# Fitting an antibody to an acidic stretch and a polar helix

A surface crowded with carboxylates and amides is comfortable in water. To cover it, a binder must replace that water with charged and hydrogen-bonding partners while reaching the hydrophobic side chains in between. Here an antibody Fv faces such a site on an FAD-binding FR-type domain-containing protein from Clostridium thermobutyricum. All structures and binding outcomes below are computed rather than measured.

Target: MKNKIQINDLPTYYWKGFKDFVVYKKDYESDSVVSIYIKPKDGSKITLPKPGQFVGIRFNNLIRLYNISCIPNTDFYRLTIDLIENGKMSNYISNTIQIGDTIECTVPKGKVLM

Starting antibody: VH: QVQLVQSGAEVKKPGASVKVSCKGSGYDFQYYYIHWVRQAPGQRLEWIGEIAPLLGRAKYNQKFKGRVTLTVDISASTAYMELSSLRSEDTAVYYCARNNFVGRLNIWGQGTLVTVSS VL: DVVMTQSPLSLPVTPGEPASISCRSSQSLLYNKRFDRLNWYLQKPGQSPQLLIYGRSKRHSGVPDRFSGSGSGTDFTLKISRVEAEDVGVYYCMQSLQTPFTFGQGTKVEIK

A model of the two together, with the target as the first chain:
Amino acid sequence: MKNKIQINDLPTYYWKGFKDFVVYKKDYESDSVVSIYIKPKDGSKITLPKPGQFVGIRFNNLIRLYNISCIPNTDFYRLTIDLIENGKMSNYISNTIQIGDTIECTVPKGKVLM
Amino acid sequence: QVQLVQSGAEVKKPGASVKVSCKGSGYDFQYYYIHWVRQAPGQRLEWIGEIAPLLGRAKYNQKFKGRVTLTVDISASTAYMELSSLRSEDTAVYYCARNNFVGRLNIWGQGTLVTVSS
Amino acid sequence: DVVMTQSPLSLPVTPGEPASISCRSSQSLLYNKRFDRLNWYLQKPGQSPQLLIYGRSKRHSGVPDRFSGSGSGTDFTLKISRVEAEDVGVYYCMQSLQTPFTFGQGTKVEIK
């Protein structure tokens, strides 16, 4: 029997698949690590993440998973990205992305840390 | 092998325009900035501008007063720098370079000599 | 624009001896109190520039460990612990804190 998700089981502020987010802050943690701060482009709230969860990020037909690196909240996610030599998504985020740019983001996924 | 290969030397008269090409290979061109830097004879290196190929977004050194236009052709993995209203002081070797991370210009083209003379 | 000033502008050296190049910026290059956006390039005779040092003190891949960068804020130094013949050329510091990115005048290192 296939498990069906009941409406009452969905997290608060849930969305299916990828949703448009805007980068509203970008900060270089070091010469090889960058953080981006993202929130929904439409101004809506986000699903409250649980510790250890990650989101899926889509850009230019690339999909990558990033751990959420901020204290859980319903306003924004912070993603902290290490540069990967000759990588695609990490180099876009570290070098090219600017405040105001759009990326697509999933709800938080993954097992809750004990 | 990551490399940048530039178009050949150019001789131009004052008031003309020049368009230098820079072809990238060995990496996914669209994810990395291309910077342009020139060096007049006996002078220091001078940053002209940068372009993000995927977004087509360019930023320019104001010294060039809108005389420079940076463009890309992603399908050809090629960046272009066009400099208009040439003056004799624009005689220089023009380089393209790819950054690796924030200001690290780790891959450079071979340079293109542009000579402006009457 | 951030002004970058190098000294000396000419540096004749004897192979095997140390060399030191100074670079000063007109304003602090410290990004968000975390790291300096100061880089060093070498342009060997007849060649394109090549990256040596980034983030003030980090050696680029393949750069020999005889090259080291130091300093902070507005005063920076590149040292070559034992100069080799292949080290001749013009050394440039460059700030990458803000556009336009700017280079120093260059220091020409040559064998006596």

Numbering is sequential along each chain. Antibody residues carry HC (heavy chain) or LC (light chain), and unprefixed residues are the target's. Each variant is built on and compared with the current lead, initially the starting antibody.

## HC CDR3 and the surrounding loops

Problem: I need a binder at least as good as the current lead. Does HC F101V + HC G103K + LC R34K clear that bar?

Solution: Yes, it roughly matches the lead in prediction, without replacing it. HC V101 gives up phenylalanine's packing against Y28, D31, S32 and S94, keeps L83, adds E85, and hydrogen-bonds through its backbone to N91 and N95. HC K103 pairs with E85, and LC K34 preserves arginine's contacts. Hydrogen bonds lost elsewhere may offset the gains.

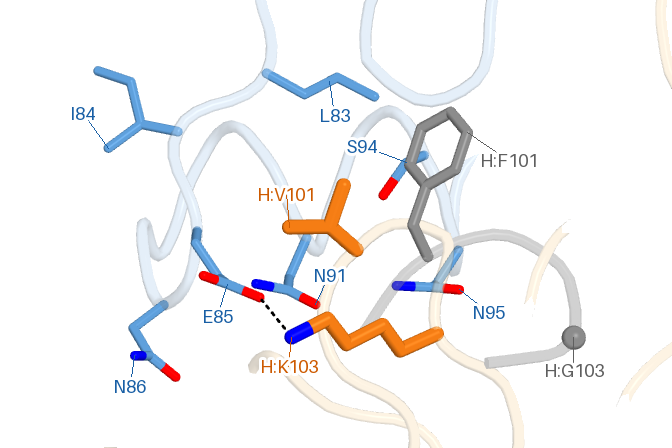
HC F101V + HC G103K near L83, E85 and N95, with old side chains gray, new ones orange and target residues blue. In every panel, a dashed line is a polar contact in that particular model; a bond that most other predictions lack is treated as absent in the text.

Problem: Should we expect HC D28Y + HC R57L + HC N99H to improve the binder?

Solution: No, expect a steep decline, with no reliable pose. HC D28 and HC R57 form salt bridges with K88 and D101, which neutral replacements cannot supply. HC N99 only grazes N95.

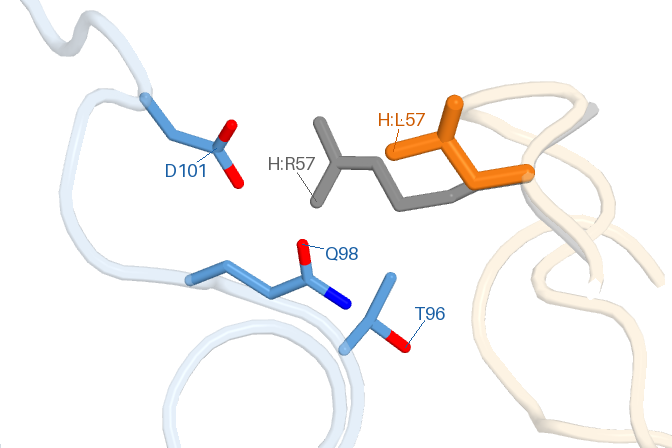
HC R57L overlaid on the lead's pose, near Q98 and D101.

Problem: How does HC Y31D + LC F35K + LC R37A change binding?

Solution: It badly erodes predicted binding and leaves the pose uncertain. HC Y31 lies against L62 and K88, while LC F35 and LC R37 both cover Y28. Losing this packing probably outweighs any attraction between the new lysine and nearby acids.

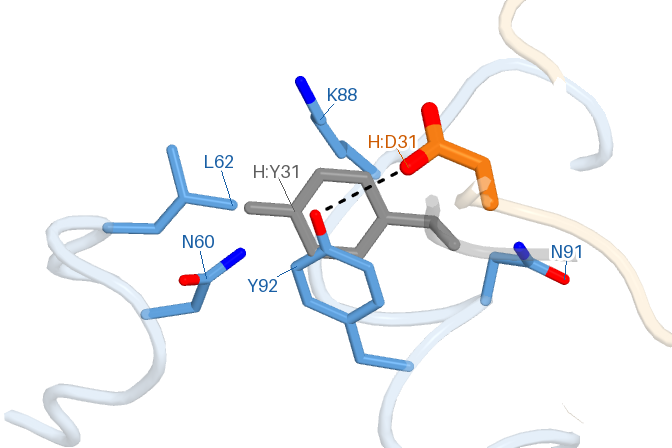
HC Y31D near N60, L62 and K88.

Problem: Does HC L54S + HC R98Y push affinity up or down?

Solution: Far down, in prediction, with no dependable pose. Serine is probably too small and polar to replace HC L54 against F59 and N60. HC R98 barely reaches N86, but its replacement could disturb the loop's base.

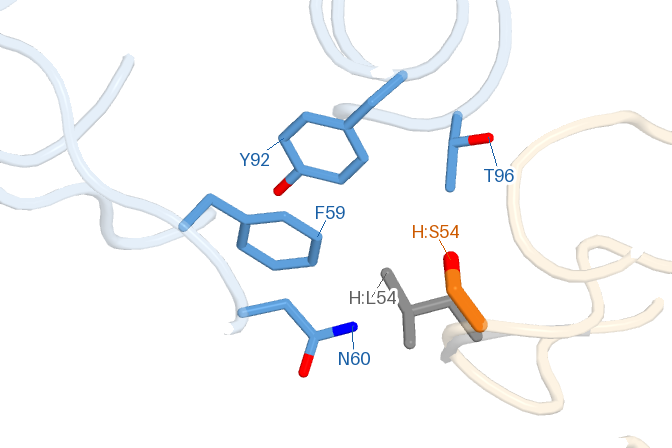
HC L54S near F59 and N60.

Problem: With HC F101W + HC R104V + LC R37G, does the binder become less sticky?

Solution: Yes, it is predicted to be much less sticky, and its placement is unresolved. Tryptophan may crowd phenylalanine's space between Y28 and L83. The other edits remove arginines that hydrogen-bond to the D31 backbone and rest against Y28.

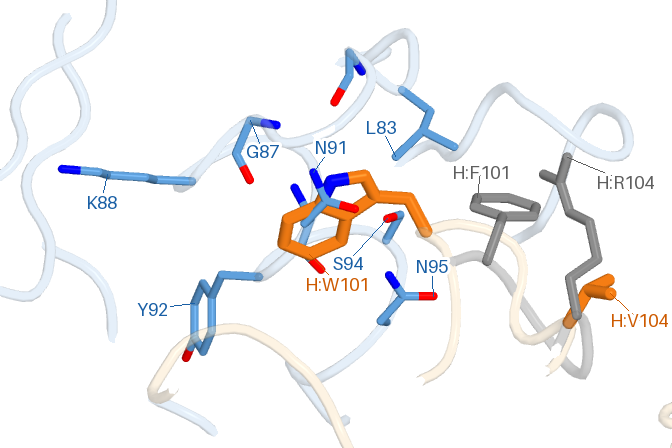
HC F101W + HC R104V overlaid on the lead's pose, near L83, N91 and N95.

Problem: Is HC N100F + HC F101E at least as good as the current lead?

Solution: No, it is predicted to fall far short, without a trustworthy pose. Glutamate puts negative charge where phenylalanine meets D31, inviting repulsion. The added ring may also disrupt HC N100's backbone hydrogen bond to N95.

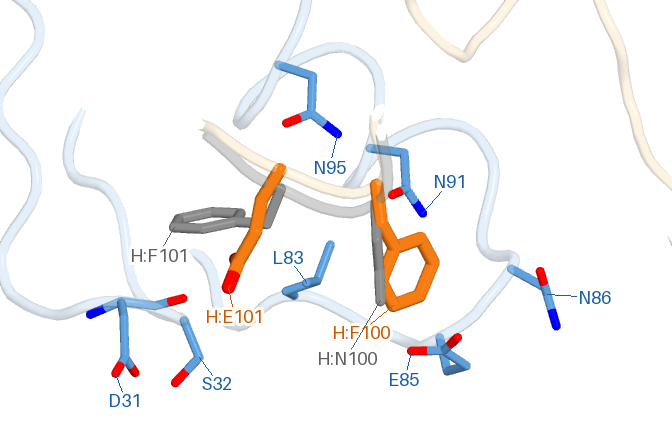
HC N100F + HC F101E overlaid on the lead's pose, near D31, E85 and N95.

## The acidic stretch and the CDR1 loops

Problem: If we introduce HC F101L + LC R34Q + LC K58R, should we expect improvement?

Solution: No, expect a large decline and no settled pose. Glutamine cannot keep LC R34's salt bridges to D27 and E29. The other edits are conservative, but both reshape side chains touching D31 and may contribute.

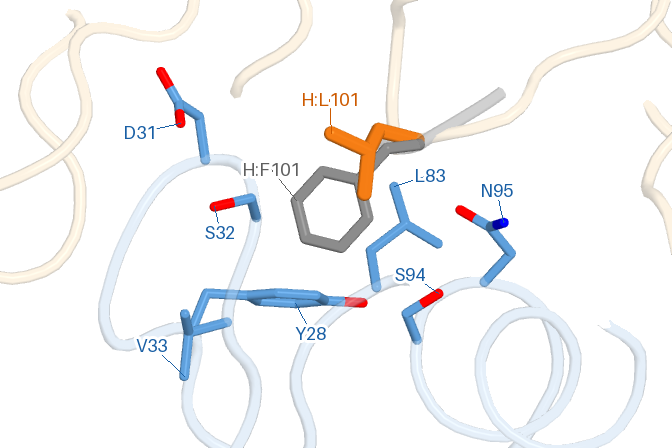
HC F101L overlaid on the lead's pose, near Y28, D31 and L83.

Problem: What does HC D28W + HC Y31I + LC Y31F do to binding?

Solution: It sharply weakens modelled binding, leaving no reliable pose. All three edits strip polar groups: HC D28 pairs with K88, HC Y31 hydrogen-bonds to N60, and LC Y31 to D27 and the Y28 backbone. Hydrophobic surface seems a poor substitute.

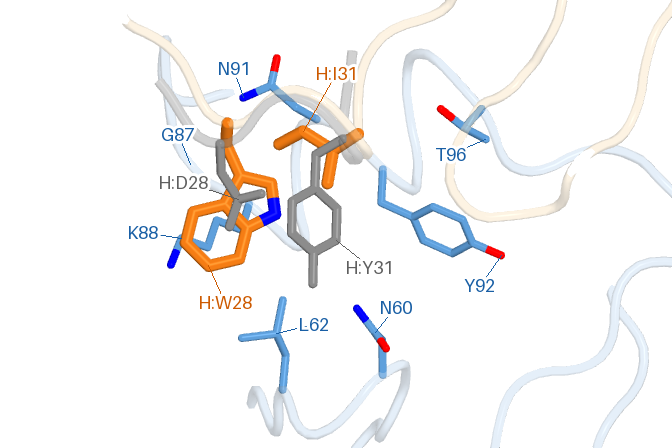
HC D28W + HC Y31I near N60, L62 and K88.

Problem: Which way does HC A52V + LC F35I + LC G55A move affinity?

Solution: Steeply down, the prediction says, with the pose in doubt. Isoleucine lacks the flat face that LC F35 presents to Y28, S30 and D31. HC A52 and LC G55 skim T96 and D31 respectively, and may have little room to grow.

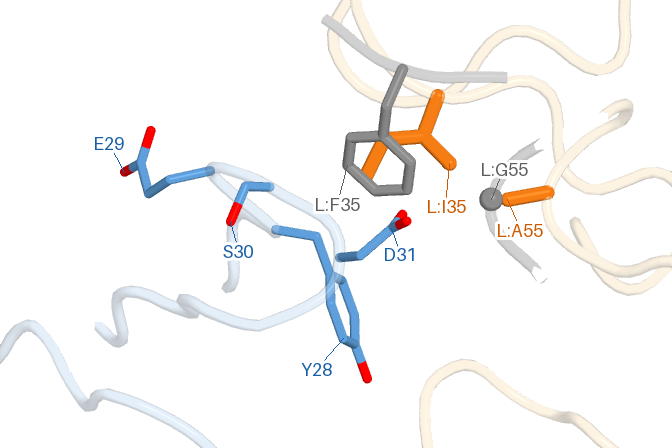
LC F35I + LC G55A near Y28, S30 and D31.

Problem: Does HC N100W + LC Y31L make the binder less sticky?

Solution: Yes, far less in prediction, and no convincing pose emerges. Leucine cannot reproduce LC Y31's hydrogen bonds to D27 and Y28, while tryptophan may be too bulky where HC N100 meets N95.

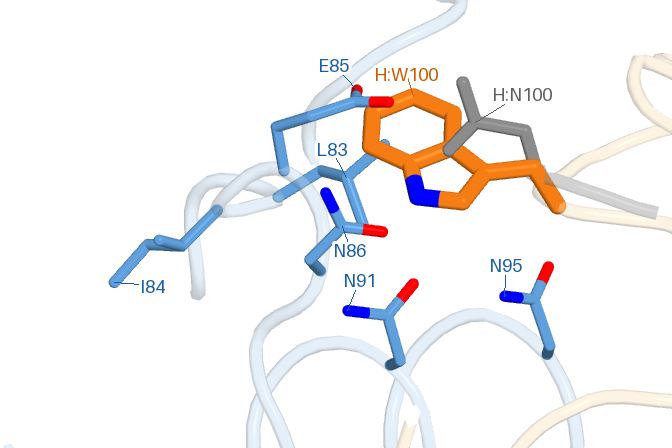
HC N100W overlaid on the lead's pose, near E85, N91 and N95.

## The helix and the loop around E85

Problem: Does HC Y32G + HC N106Q measure up to the current lead?

Solution: Yes, it is predicted to be about equal, though it is not carried forward. Glycine loses tyrosine's contacts with N86, G87 and N91, and HC Q106 just brushes E85. HC Y31 trades N60 and L62 for Y92, which HC L54 also reaches, so repacking may compensate.

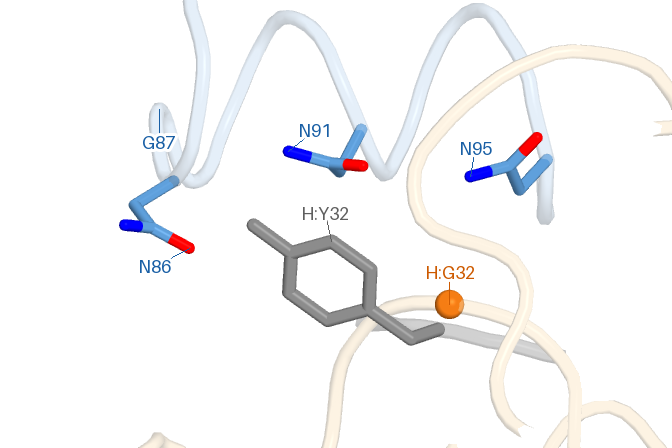
HC Y32G near N86, G87 and N91.

Problem: Should HC L54W + HC F101M + LC R34T improve the binder?

Solution: No, expect a severe decline, with no clear pose. Threonine forfeits the salt bridges to D27 and E29, tryptophan may crowd F59, and flexible methionine replaces the ring against Y28 and L83. Their effects cannot be separated.

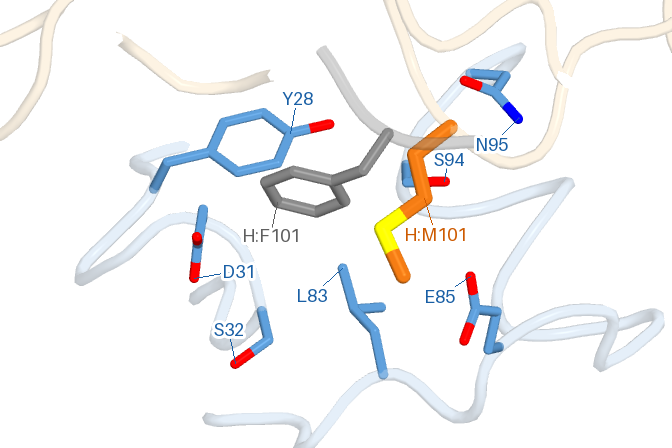
HC F101M near Y28, D31 and L83.

Problem: How does HC N100V + HC F101V + HC G103K change binding?

Solution: It greatly boosts predicted binding, and all three edits enter the current lead. HC V100 exchanges a backbone hydrogen bond to N95 for packing against E85. HC V101 nestles against L83 and E85, its backbone bonding to N91, S94 and N95. HC K103 only grazes N95, while HC R104 gains a salt bridge to E85 and HC R98 a hydrogen bond to N86.

The first variant shares two of these edits and only ties, suggesting that HC V100 matters in this combination, although that variant also differs by LC R34K. Valine branches close to the backbone and may hold the loop in a shape that suits the helix.

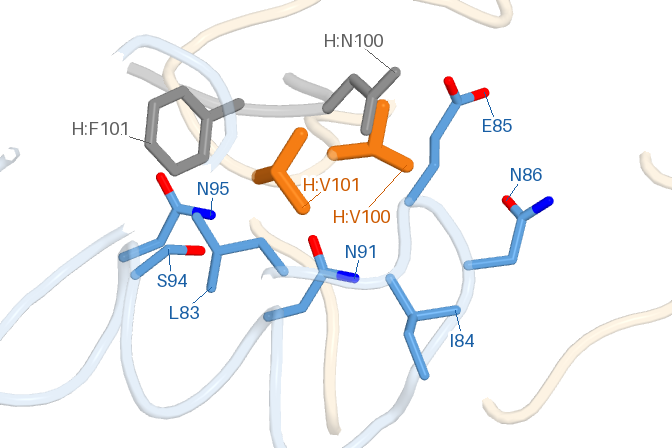
HC N100V + HC F101V near L83, E85 and N95.

## The light-chain rim and heavy-chain loops

Problem: Does LC R34K + LC H60Y push affinity up or down?

Solution: Up, in prediction, and both edits join the current lead. In the preceding lead, LC R34 pairs with E29; lysine bridges both D27 and E29 but drops a hydrogen bond to the Y28 backbone. LC Y60 packs against and hydrogen-bonds to E85, which histidine hardly reaches, and HC R104 adds a bond to S32. Fuller engagement of the acids may explain the gain, though neither edit is tested alone.

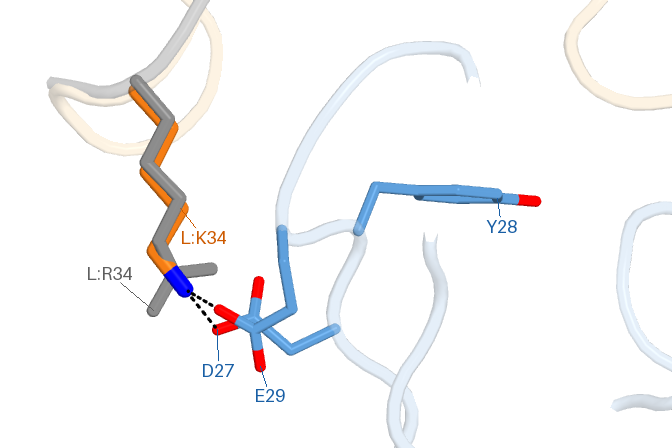
LC R34K near D27, Y28 and E29.

Problem: With HC Y31E + LC F35S, does the binder become less sticky?

Solution: Yes, it is computed to be much less sticky, with an uncertain pose. One lost ring covers L62 and K88, the other Y28 through D31. Glutamate might pair with K88, but apparently nothing makes up for the missing packing.

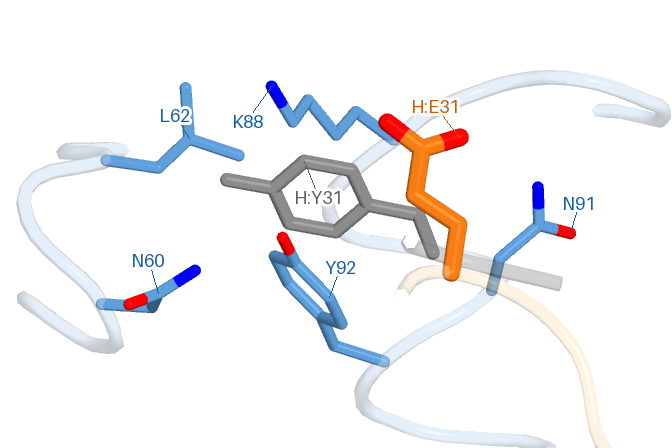
HC Y31E near N60, L62 and K88.

Problem: Can HC Y32D + HC V101Q + HC V102Y at least match the current lead?

Solution: No, it falls far short in prediction and cannot be placed reliably. The ring against N86 and N91 disappears, and larger side chains replace the valines against L83, E85, Y28 and D31, possibly spoiling the loop's compact fit.

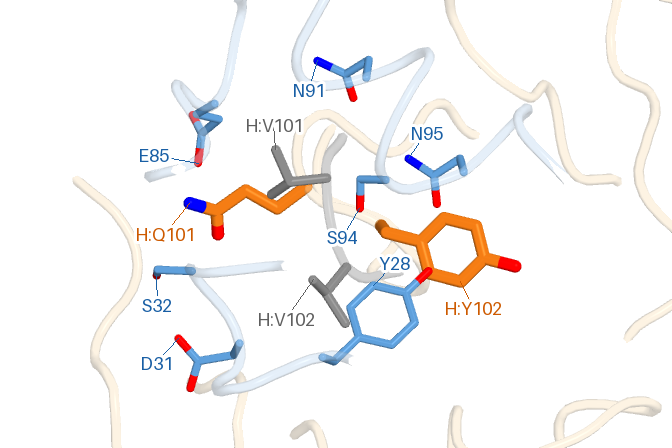
HC V101Q + HC V102Y overlaid on the lead's pose, near Y28, D31 and E85.

Problem: Should we expect improvement from HC V101Q + LC K34Y + LC K58N?

Solution: No, expect a large decline. HC Q101 retains valine's backbone hydrogen bonds and packing, even adding I84. However, LC Y34 loses steady contact, LC N58 offers D31 only a hydrogen bond, and HC R104 loses its D31 salt bridge. Lost charge pairing along D27, E29 and D31 is the likeliest cause.

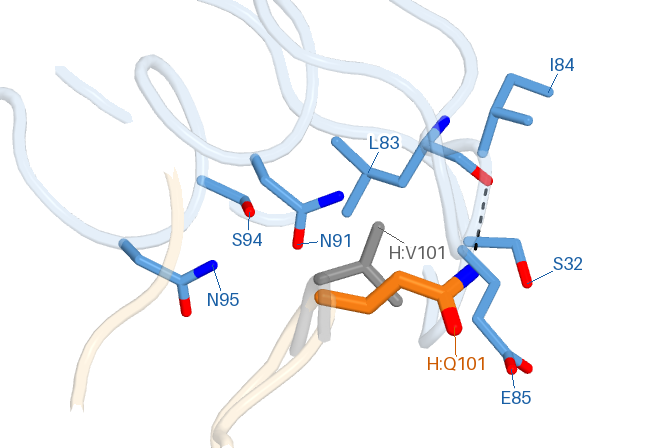
HC V101Q near L83, I84 and E85.

## The whole interface

The best design carries HC N100V + HC F101V + HC G103K + LC R34K + LC H60Y. Its modelled interface is confident, and it is predicted to bind far better than the start.

Final antibody: VH: QVQLVQSGAEVKKPGASVKVSCKGSGYDFQYYYIHWVRQAPGQRLEWIGEIAPLLGRAKYNQKFKGRVTLTVDISASTAYMELSSLRSEDTAVYYCARNVVVKRLNIWGQGTLVTVSS VL: DVVMTQSPLSLPVTPGEPASISCRSSQSLLYNKKFDRLNWYLQKPGQSPQLLIYGRSKRYSGVPDRFSGSGSGTDFTLKISRVEAEDVGVYYCMQSLQTPFTFGQGTKVEIK

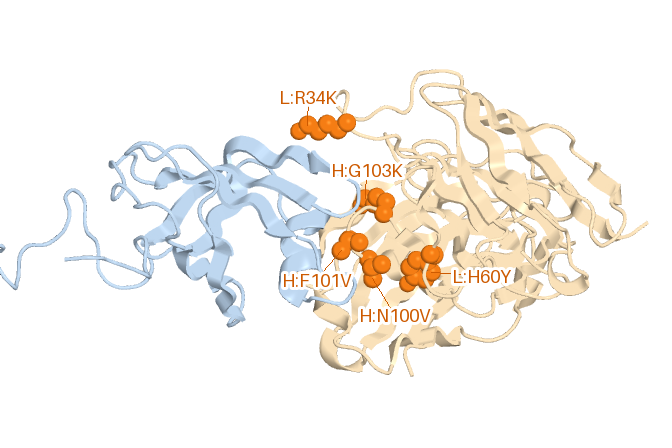
The final complex, with target pale blue, antibody pale orange and changed side chains as orange spheres.

The predictions favor compact valines at HC 100 to 102, packing against L83, E85, Y28 and D31 while the HC V101 backbone bonds to the helix. They favor positive charges at LC 34, LC 58 and HC 104 facing the acids, and tyrosine at LC 60 reaching E85. Around the edges, they favor keeping aromatic HC Y31, LC Y31 and LC F35, hydrophobic HC L54, and the salt bridges of HC D28 and HC R57.

Because every variant combines edits, the cautions are inferences: avoid large rings at HC 100, neutralizing the partners of the acidic stretch, and stripping aromatic packing from Y28 and K88.